The target was a GCN5-related N-acetyltransferase from Alphaproteobacteria.

Target sequence: MPRKHCRIEAASVGDAERLADIRVEAMRPSLEAVGRFDPVRARERFLGSFVAAETRIIKVEEGIAGFFVVRRRSDHFYLDHLHVSPAFQGQGLGRLVVEDLKVEAVSAGLPIRLMALNVSPANAFYLSCGFRFVSQDALDTIYIWAPGA

Starting minibinder: NLKPVTSEEIKTLKNIALSAIRNYFKLPASMTEDELERKFERIIDEYEDIEHRRREHGHHHHLSDEDERNLAILRGLVEFIRRLLAELRARMAQ

In silico complex, binder last:
Amino acid sequence: MPRKHCRIEAASVGDAERLADIRVEAMRPSLEAVGRFDPVRARERFLGSFVAAETRIIKVEEGIAGFFVVRRRSDHFYLDHLHVSPAFQGQGLGRLVVEDLKVEAVSAGLPIRLMALNVSPANAFYLSCGFRFVSQDALDTIYIWAPGA
Amino acid sequence: NLKPVTSEEIKTLKNIALSAIRNYFKLPASMTEDELERKFERIIDEYEDIEHRRREHGHHHHLSDEDERNLAILRGLVEFIRRLLAELRARMAQ
């Protein structure tokens, strides 16, 4: 684990604008490549769906390195929208987030579920984190990680 | 002068919309509410993107085969959801 302080904090309502900027910039390269980047629409879409209570911020020292959404349900945690800013990529932050969430999952006795696009490199990442295949359709693969498995 | 939509009414509308998506797309019962919500959000986003491109470029812009298919599916889903919401509103008015 890196010796630099990486911490995960709950988002507040006041974080919405900063996180929208991070998400819009994270989406820019892929959307520009297909001519679909619209920063105003991307920002409005994020702000309209933002729920502070389900959003967690990844901090490295004094900077925001990324964020993710975790929803706790009666029978599982759902992990969504894990974003690491390009400046902080390649430092294992995504794995730290997953390992931190696994600690919560063990404590609660609940599995973690998520869905990834079939074409996304996220598939290989989550498999490397010990998630297992649940199901797949033409566009998406669903994964699960269960405590004690 | 209508009263604000309650959190229970929002939850009911959400459940109706999720059930409609599951039924329309023949999605398995094992798919959780979270996975359905993510598919629903993506379907709505795609519909909005297609409509935005159509308005911005007019009728010059040829939609891809995938965009045309997605738009047709989204129109059917939106029609279905509108009918369900109309029924819910009628029941709440009684």
């Amino acid at each position: 684990m890196p010796r630099k302080h990486c911490r995960i904090e709950a988002a507040s309502v006041g974080d919405a604008e900063r996180l929208a900027d991070i998400r819009v910039e994270a989406m820019r390269p892929s959307l520009e490549a297909v001519g679909r980047f619209d920063p105003v629409r991307a920002r409005e879409r994020f702000l309209g769906s933002f729920v502070a209570a389900e959003t967690r911020i990844i901090k490295v020292e004094e900077g925001i390195a990324g964020f993710f959404v975790v929803r706790r349900r009666s029978d599982h945690f759902y992990l969504d929208h894990l974003h690491v800013s390009p400046a902080f990529q390649g430092q294992g932050l995504g794995r730290l987030v997953v390992e931190d969430l696994k600690v919560e999952a063990v404590s609660a006795g609940l599995p973690i579920r998520l869905m990834a696009l079939n074409v996304s490199p996220a598939n290989a990442f989550y498999l490397s984190c010990g998630f297992r295949f649940v199901s797949q359709d033409a566009l998406d693969t669903i994964y699960i990680w269960a405590p004690g498995a | 002068n209508l009263k604000p939509v309650t959190s229970e009414e929002i939850k009911t509308l959400k459940n109706i919309a999720l059930s409609a998506i599951r039924n329309y797309f023949k999605l398995p019962a094992s798919m959780t509410e979270d996975e359905l919500e993510r598919k629903f959000e993506r379907i709505i986003d795609e519909y909005e993107d297609i409509e935005h491109r159509r308005r911005e470029h007019g009728h010059h812009h040829h939609l891809s085969d995938e965009d045309e298919r997605n738009l047709a599916i989204l129109r059917g889903l939106v029609e279905f959801i509108r009918r369900l919401l109309a029924e819910l509103r009628a029941r709440m008015a009684q």

Every structure and binding outcome here came from computation, and none was measured.

## Mutant 1: Arg38→Ala

After Arg38→Ala, in its second helix, the binder showed about the same predicted affinity as the parent sequence, our best design at any given point. Arginine had formed a salt bridge with the target's Asp80 and packed against Met115, whereas alanine only grazed Tyr78 and Met115. Apparently that salt bridge was worth little overall. The parent stood.

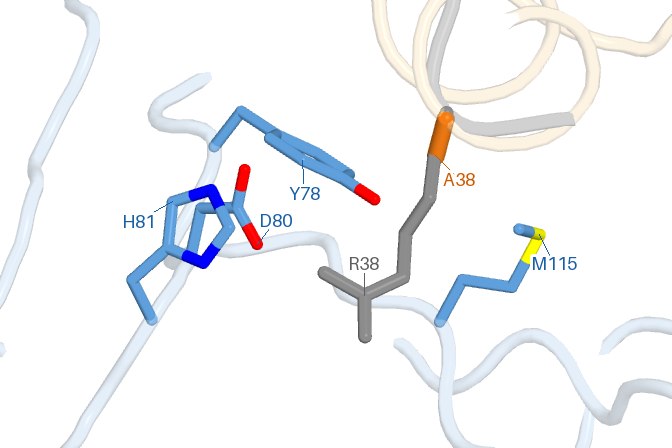
Arg38→Ala near Tyr78, Asp80 and Met115, with the old side chain gray, the new one orange and target residues blue. These views use one predicted model apiece and draw its polar contacts as dashes; the discussion ignores those that don't recur across predictions.

## Mutant 2: His52→Phe

With His52→Phe, affinity was expected to stay roughly put. Farther along the second helix, histidine had rested against the target's Arg41, and phenylalanine leaned on Arg36 instead. One ring-to-arginine contact seemed as good as the other, and histidine stayed.

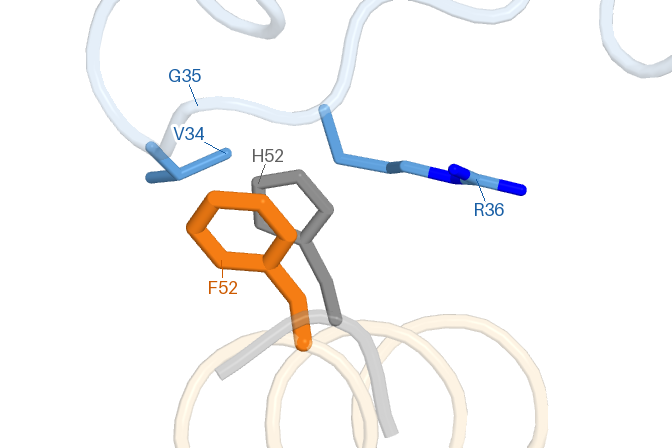
His52→Phe near the target's Val34, Gly35 and Arg36, with the old binder overlaid on the new pose.

## Mutant 3: Arg53→Lys

Modeling suggested that, upon Arg53→Lys, the binder retained its affinity. Both side chains were positive, and both merely brushed the target's Arg36, so little was at stake. The parent sequence carried on.

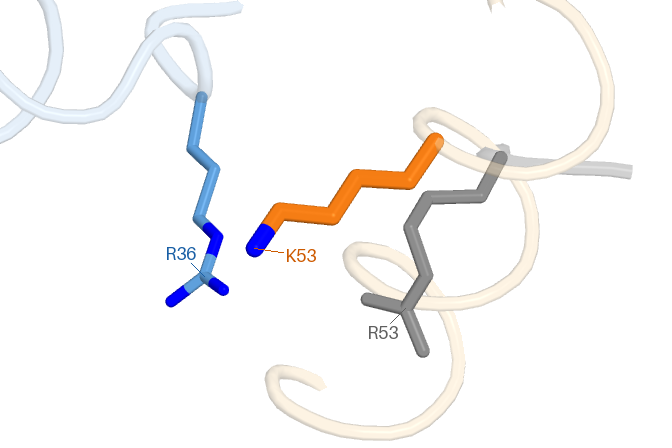
Arg53→Lys beside the target's Arg36, with the old binder overlaid on the new pose.

## Mutant 4: Glu35→Ser

After Glu35→Ser, the predicted affinity was lower. From the second helix, glutamate had done two jobs on the target's strands: it packed against Tyr78, Met115 and Ile142, and it formed a salt bridge with Arg113. Serine, short and uncharged, was presumably suited to neither. The mutant could not be placed reliably on the target, so its contacts were unknown. Glutamate stayed.

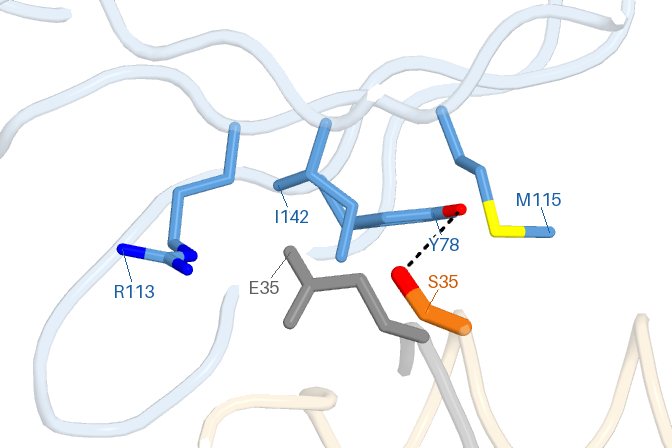
Glu35→Ser with the target's Tyr78, Arg113, Met115 and Ile142.

## Mutant 5: Arg38→Gln

Arg38→Gln was likely beneficial for binding, relative to the parent sequence. Glutamine gave up the salt bridge with the target's Asp80 but still packed on Met115, and it hydrogen-bonded to Tyr78 and to the Met115 backbone.

Recall that alanine had also lost the salt bridge, and had only broken even. Removing the charge was therefore not enough, and the gain probably came from an amide of the right length to reach those partners. This mutant became the parent.

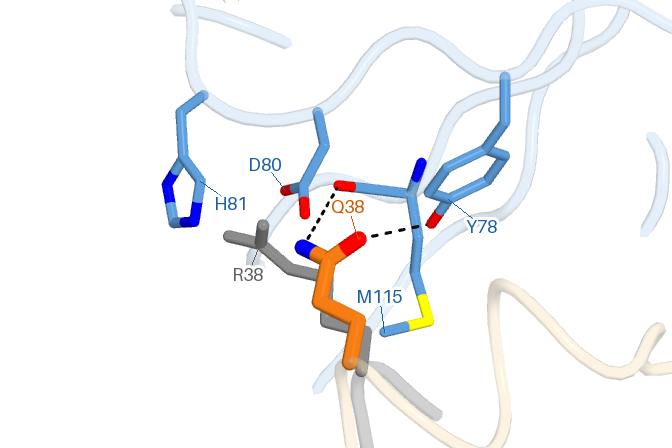
Arg38→Gln with the target's Tyr78, Asp80, His81 and Met115.

## Mutant 6: Met31→Tyr

For Met31→Tyr, the computed verdict was improved binding. In the loop before the second helix, methionine had packed on the target's Ile142. Tyrosine kept that contact, lay against Asp137, and hydrogen-bonded to both the side chain and backbone of that aspartate. The binder's Leu27 also came to rest on Asp137. A ring tipped with a hydroxyl plausibly suited this partly greasy, partly polar patch, and the change was carried forward.

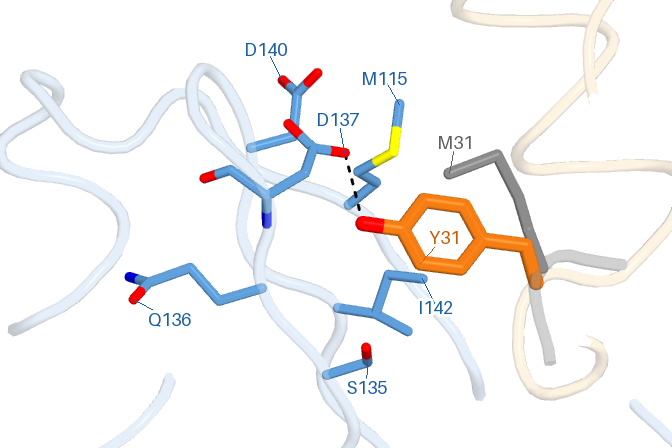
Met31→Tyr with the target's Met115, Asp137, Asp140 and Ile142.

## Mutant 7: Arg42→Phe

After Arg42→Phe, the binder showed a loss in predicted affinity. Midway along the second helix, arginine had packed on the target's Leu117 and paired with Asp140. Phenylalanine did neither, settling against Leu139. Elsewhere, the binder's Tyr31 lost its packing on Asp137 and its hydrogen bond to that residue's backbone, and Asp34 no longer packed on the target's Arg73. A nonpolar ring had little to offer a carboxylate, which may explain part of the loss. The change was dropped.

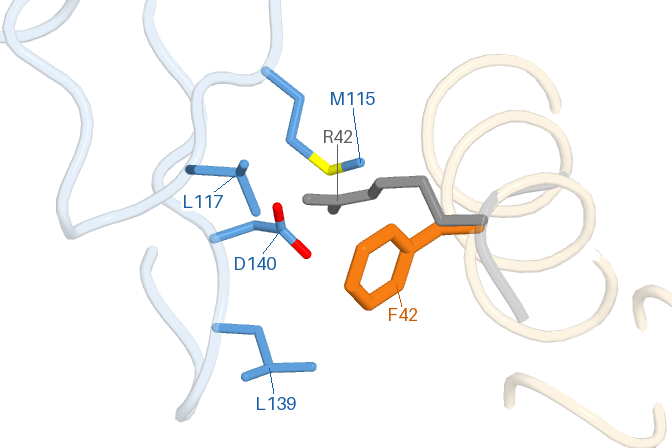
Arg42→Phe with the target's Met115, Leu117, Leu139 and Asp140.

## Mutant 8: Ile73→Val

With Ile73→Val, affinity was expected to hold about level. This position in the binder's third helix had no lasting contact with the target in either form, and trimming a methyl group apparently mattered little. The parent sequence was kept.

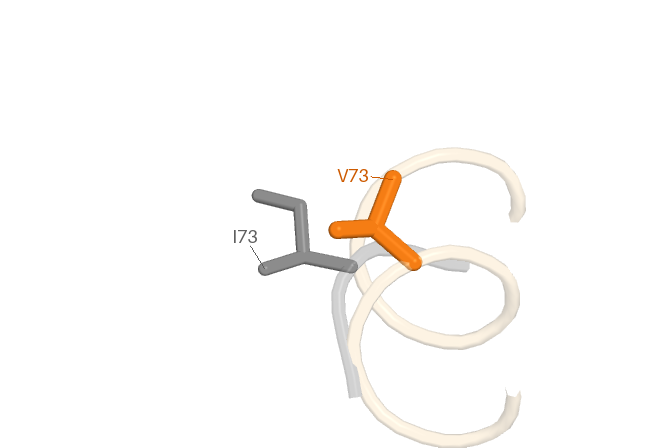
Ile73→Val, with no target residue near enough to draw.

## Mutant 9: Tyr31→Met, Arg42→His and Met92→Glu

Modeling suggested that, upon Tyr31→Met, Arg42→His and Met92→Glu together, the binder gained affinity. Histidine kept the packing on the target's Leu117, and replaced the salt bridge to Asp140 with a hydrogen bond and close packing. The restored methionine only skimmed Ile142, giving up tyrosine's hold on Asp137. Position 92, in the third helix, had no stable target contact before or after.

The rest of the interface shifted too. The binder's Glu41 now packed on the target's Arg45, and its Asp45 packed and formed a salt bridge with the target's Arg41. Meanwhile, binder residues Leu27, Ser30 and Asp34 lost contacts with Asp137, Arg113 and Arg73, respectively. It was tempting to credit histidine, but no change could be singled out. All three entered the parent sequence.

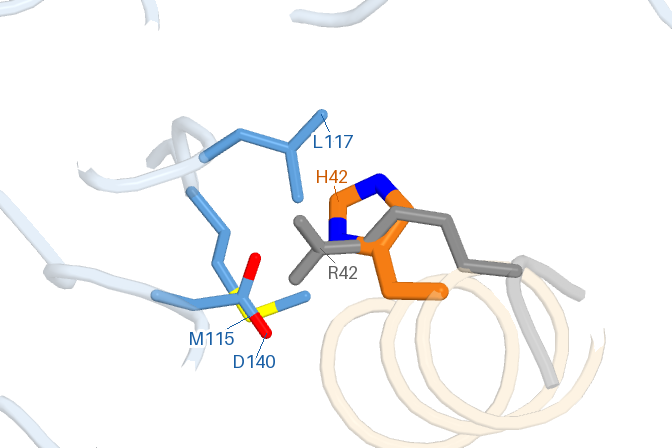
Arg42→His with the target's Met115, Leu117 and Asp140.

## Mutant 10: His42→Gln

After His42→Gln, the predicted affinity was far lower. Glutamine still hydrogen-bonded to the target's Asp140, but lost the ring's packing against that residue and Leu117. The binder's Lys39, Asp45 and Glu46 also lost contacts, including the salt bridge from Glu46 to the target's Arg36, while Asp34 and Glu48 picked some up.

Taken with phenylalanine, this suggested that position 42 needed both a polar link to Asp140 and packing on Leu117. Arginine and histidine had each supplied both. Histidine stayed.

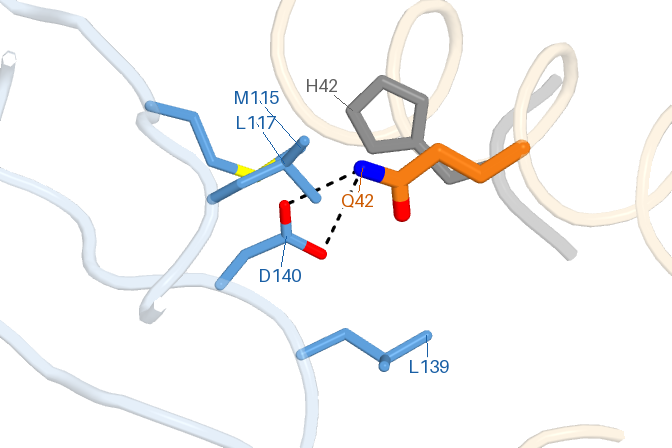
His42→Gln with the target's Met115, Leu117, Leu139 and Asp140.

## Mutant 11: Leu77→Ala

Leu77→Ala was likely beneficial for binding, relative to the parent sequence. Neither residue, in the binder's third helix, touched the target consistently, so the contacts did not explain the gain. A smaller side chain might have let the helices settle differently, but that was only a guess. This mutant became the parent.

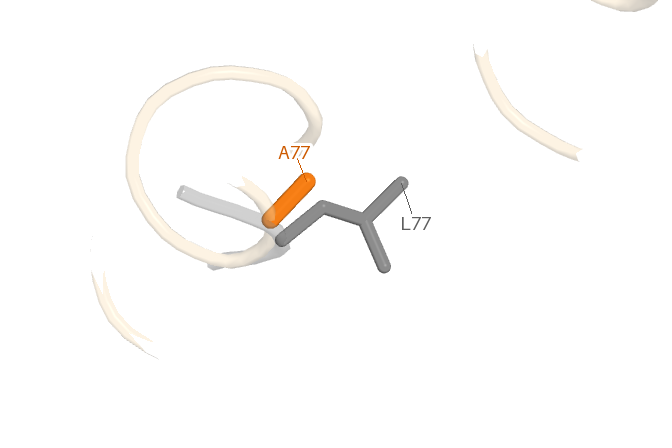
Leu77→Ala, with no target residue within drawing range.

## Mutant 12: Glu46→Ala

For Glu46→Ala, the computed verdict was weakened binding. From the second helix, glutamate had engaged two of the target's loop residues, forming a salt bridge with Arg36 and packing on Leu139. Alanine kept just a faint touch on Leu139. Charge and reach disappeared together, and either could have mattered. Glutamate was retained.

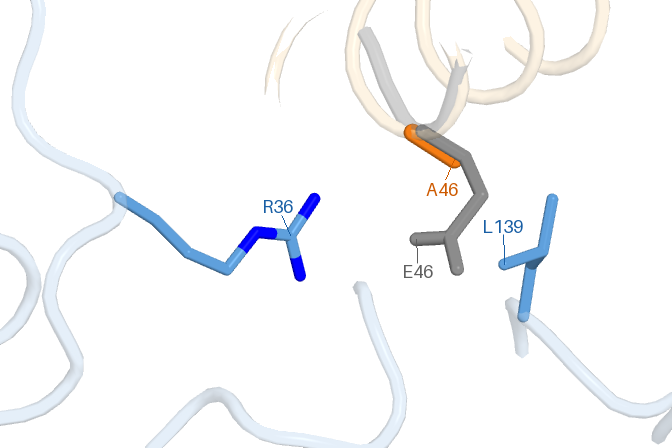
Glu46→Ala with the target's Arg36 and Leu139.

## Mutant 13: Arg89→Met

After Arg89→Met, the binder showed a large loss in predicted affinity. Late in the third helix, arginine had packed against Val51 in a target loop, and methionine hardly reached it. Arginine's greater length may have helped, but one weakened contact did not readily account for so large a drop. The change was set aside.

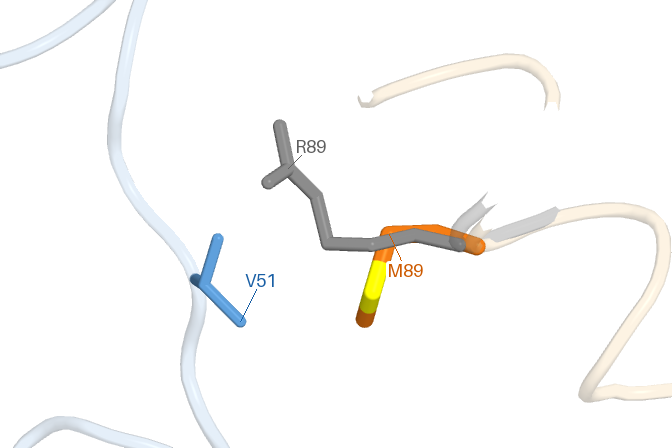
Arg89→Met beside the target's Val51.

## Mutant 14: Leu85→Tyr

With Leu85→Tyr, affinity was expected to remain much the same. Leucine, in the third helix, had made no regular contact with the target, and the larger tyrosine found no partner there either. The parent sequence stood.

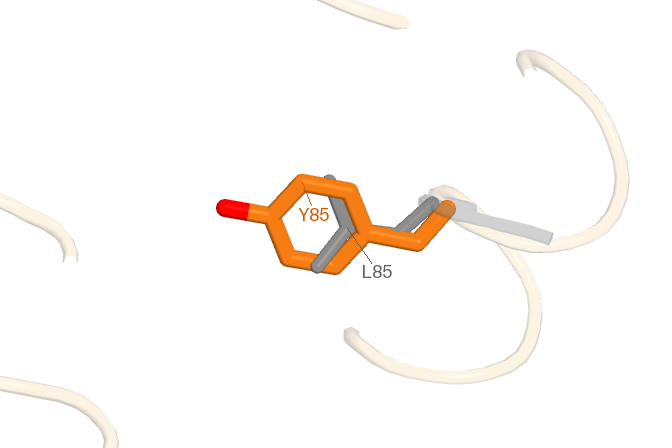
Leu85→Tyr, with no target residue close enough to show.

## Mutant 15: Lys11→Glu

Modeling suggested that, upon Lys11→Glu, the binder essentially kept its affinity. The change reversed a charge in the first helix, but neither side chain engaged the target persistently, which was probably why it passed unnoticed. Lysine stayed.

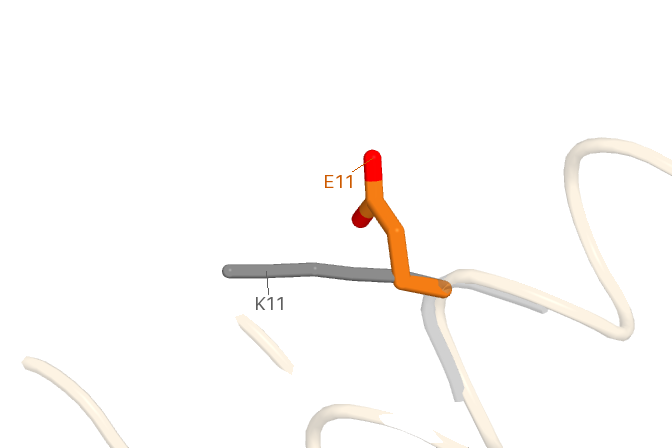
Lys11→Glu, with no neighboring target residue to draw.

## What the target wanted

The best design was mutant 11, which differed from the start by Arg38→Gln, Arg42→His, Leu77→Ala and Met92→Glu. Its predicted binding was far better than the starting binder's, and its interface was modeled with confidence.

Final sequence: NLKPVTSEEIKTLKNIALSAIRNYFKLPASMTEDELEQKFEHIIDEYEDIEHRRREHGHHHHLSDEDERNLAILRGAVEFIRRLLAELRAREAQ

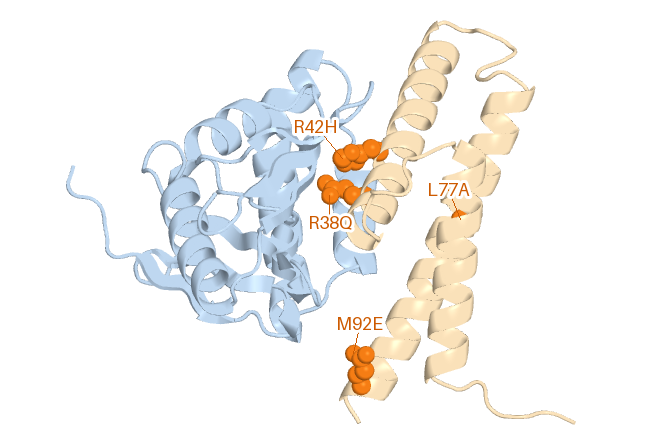
The final complex, with the target pale blue, the binder pale orange and side chains that differ from the start as orange spheres.

The binder's second helix carried most of the interface. Against the target's strands, the predictions favored side chains that both packed and made polar contacts: glutamate at 35 for Arg113, glutamine at 38 for Tyr78 and Met115, and histidine at 42 for Leu117 and Asp140.

Around these, the models paired opposite charges. The binder's Glu46 met Arg36, its Asp45, Glu48 and Asp49 met Arg41, its Asp34 met Arg71 and Arg73, and its Lys39 met Asp137 and Asp140. Of these binder residues, only Glu46 was tested by a change.

The predictions also favored arginine at 89 and alanine at 77, for less clear reasons. Tyrosine at 31 helped in one background, though the best design did without it. What they advised against was a short, uncharged residue at 35 or 46, methionine at 89, and a residue at 42 that did not engage both Leu117 and Asp140.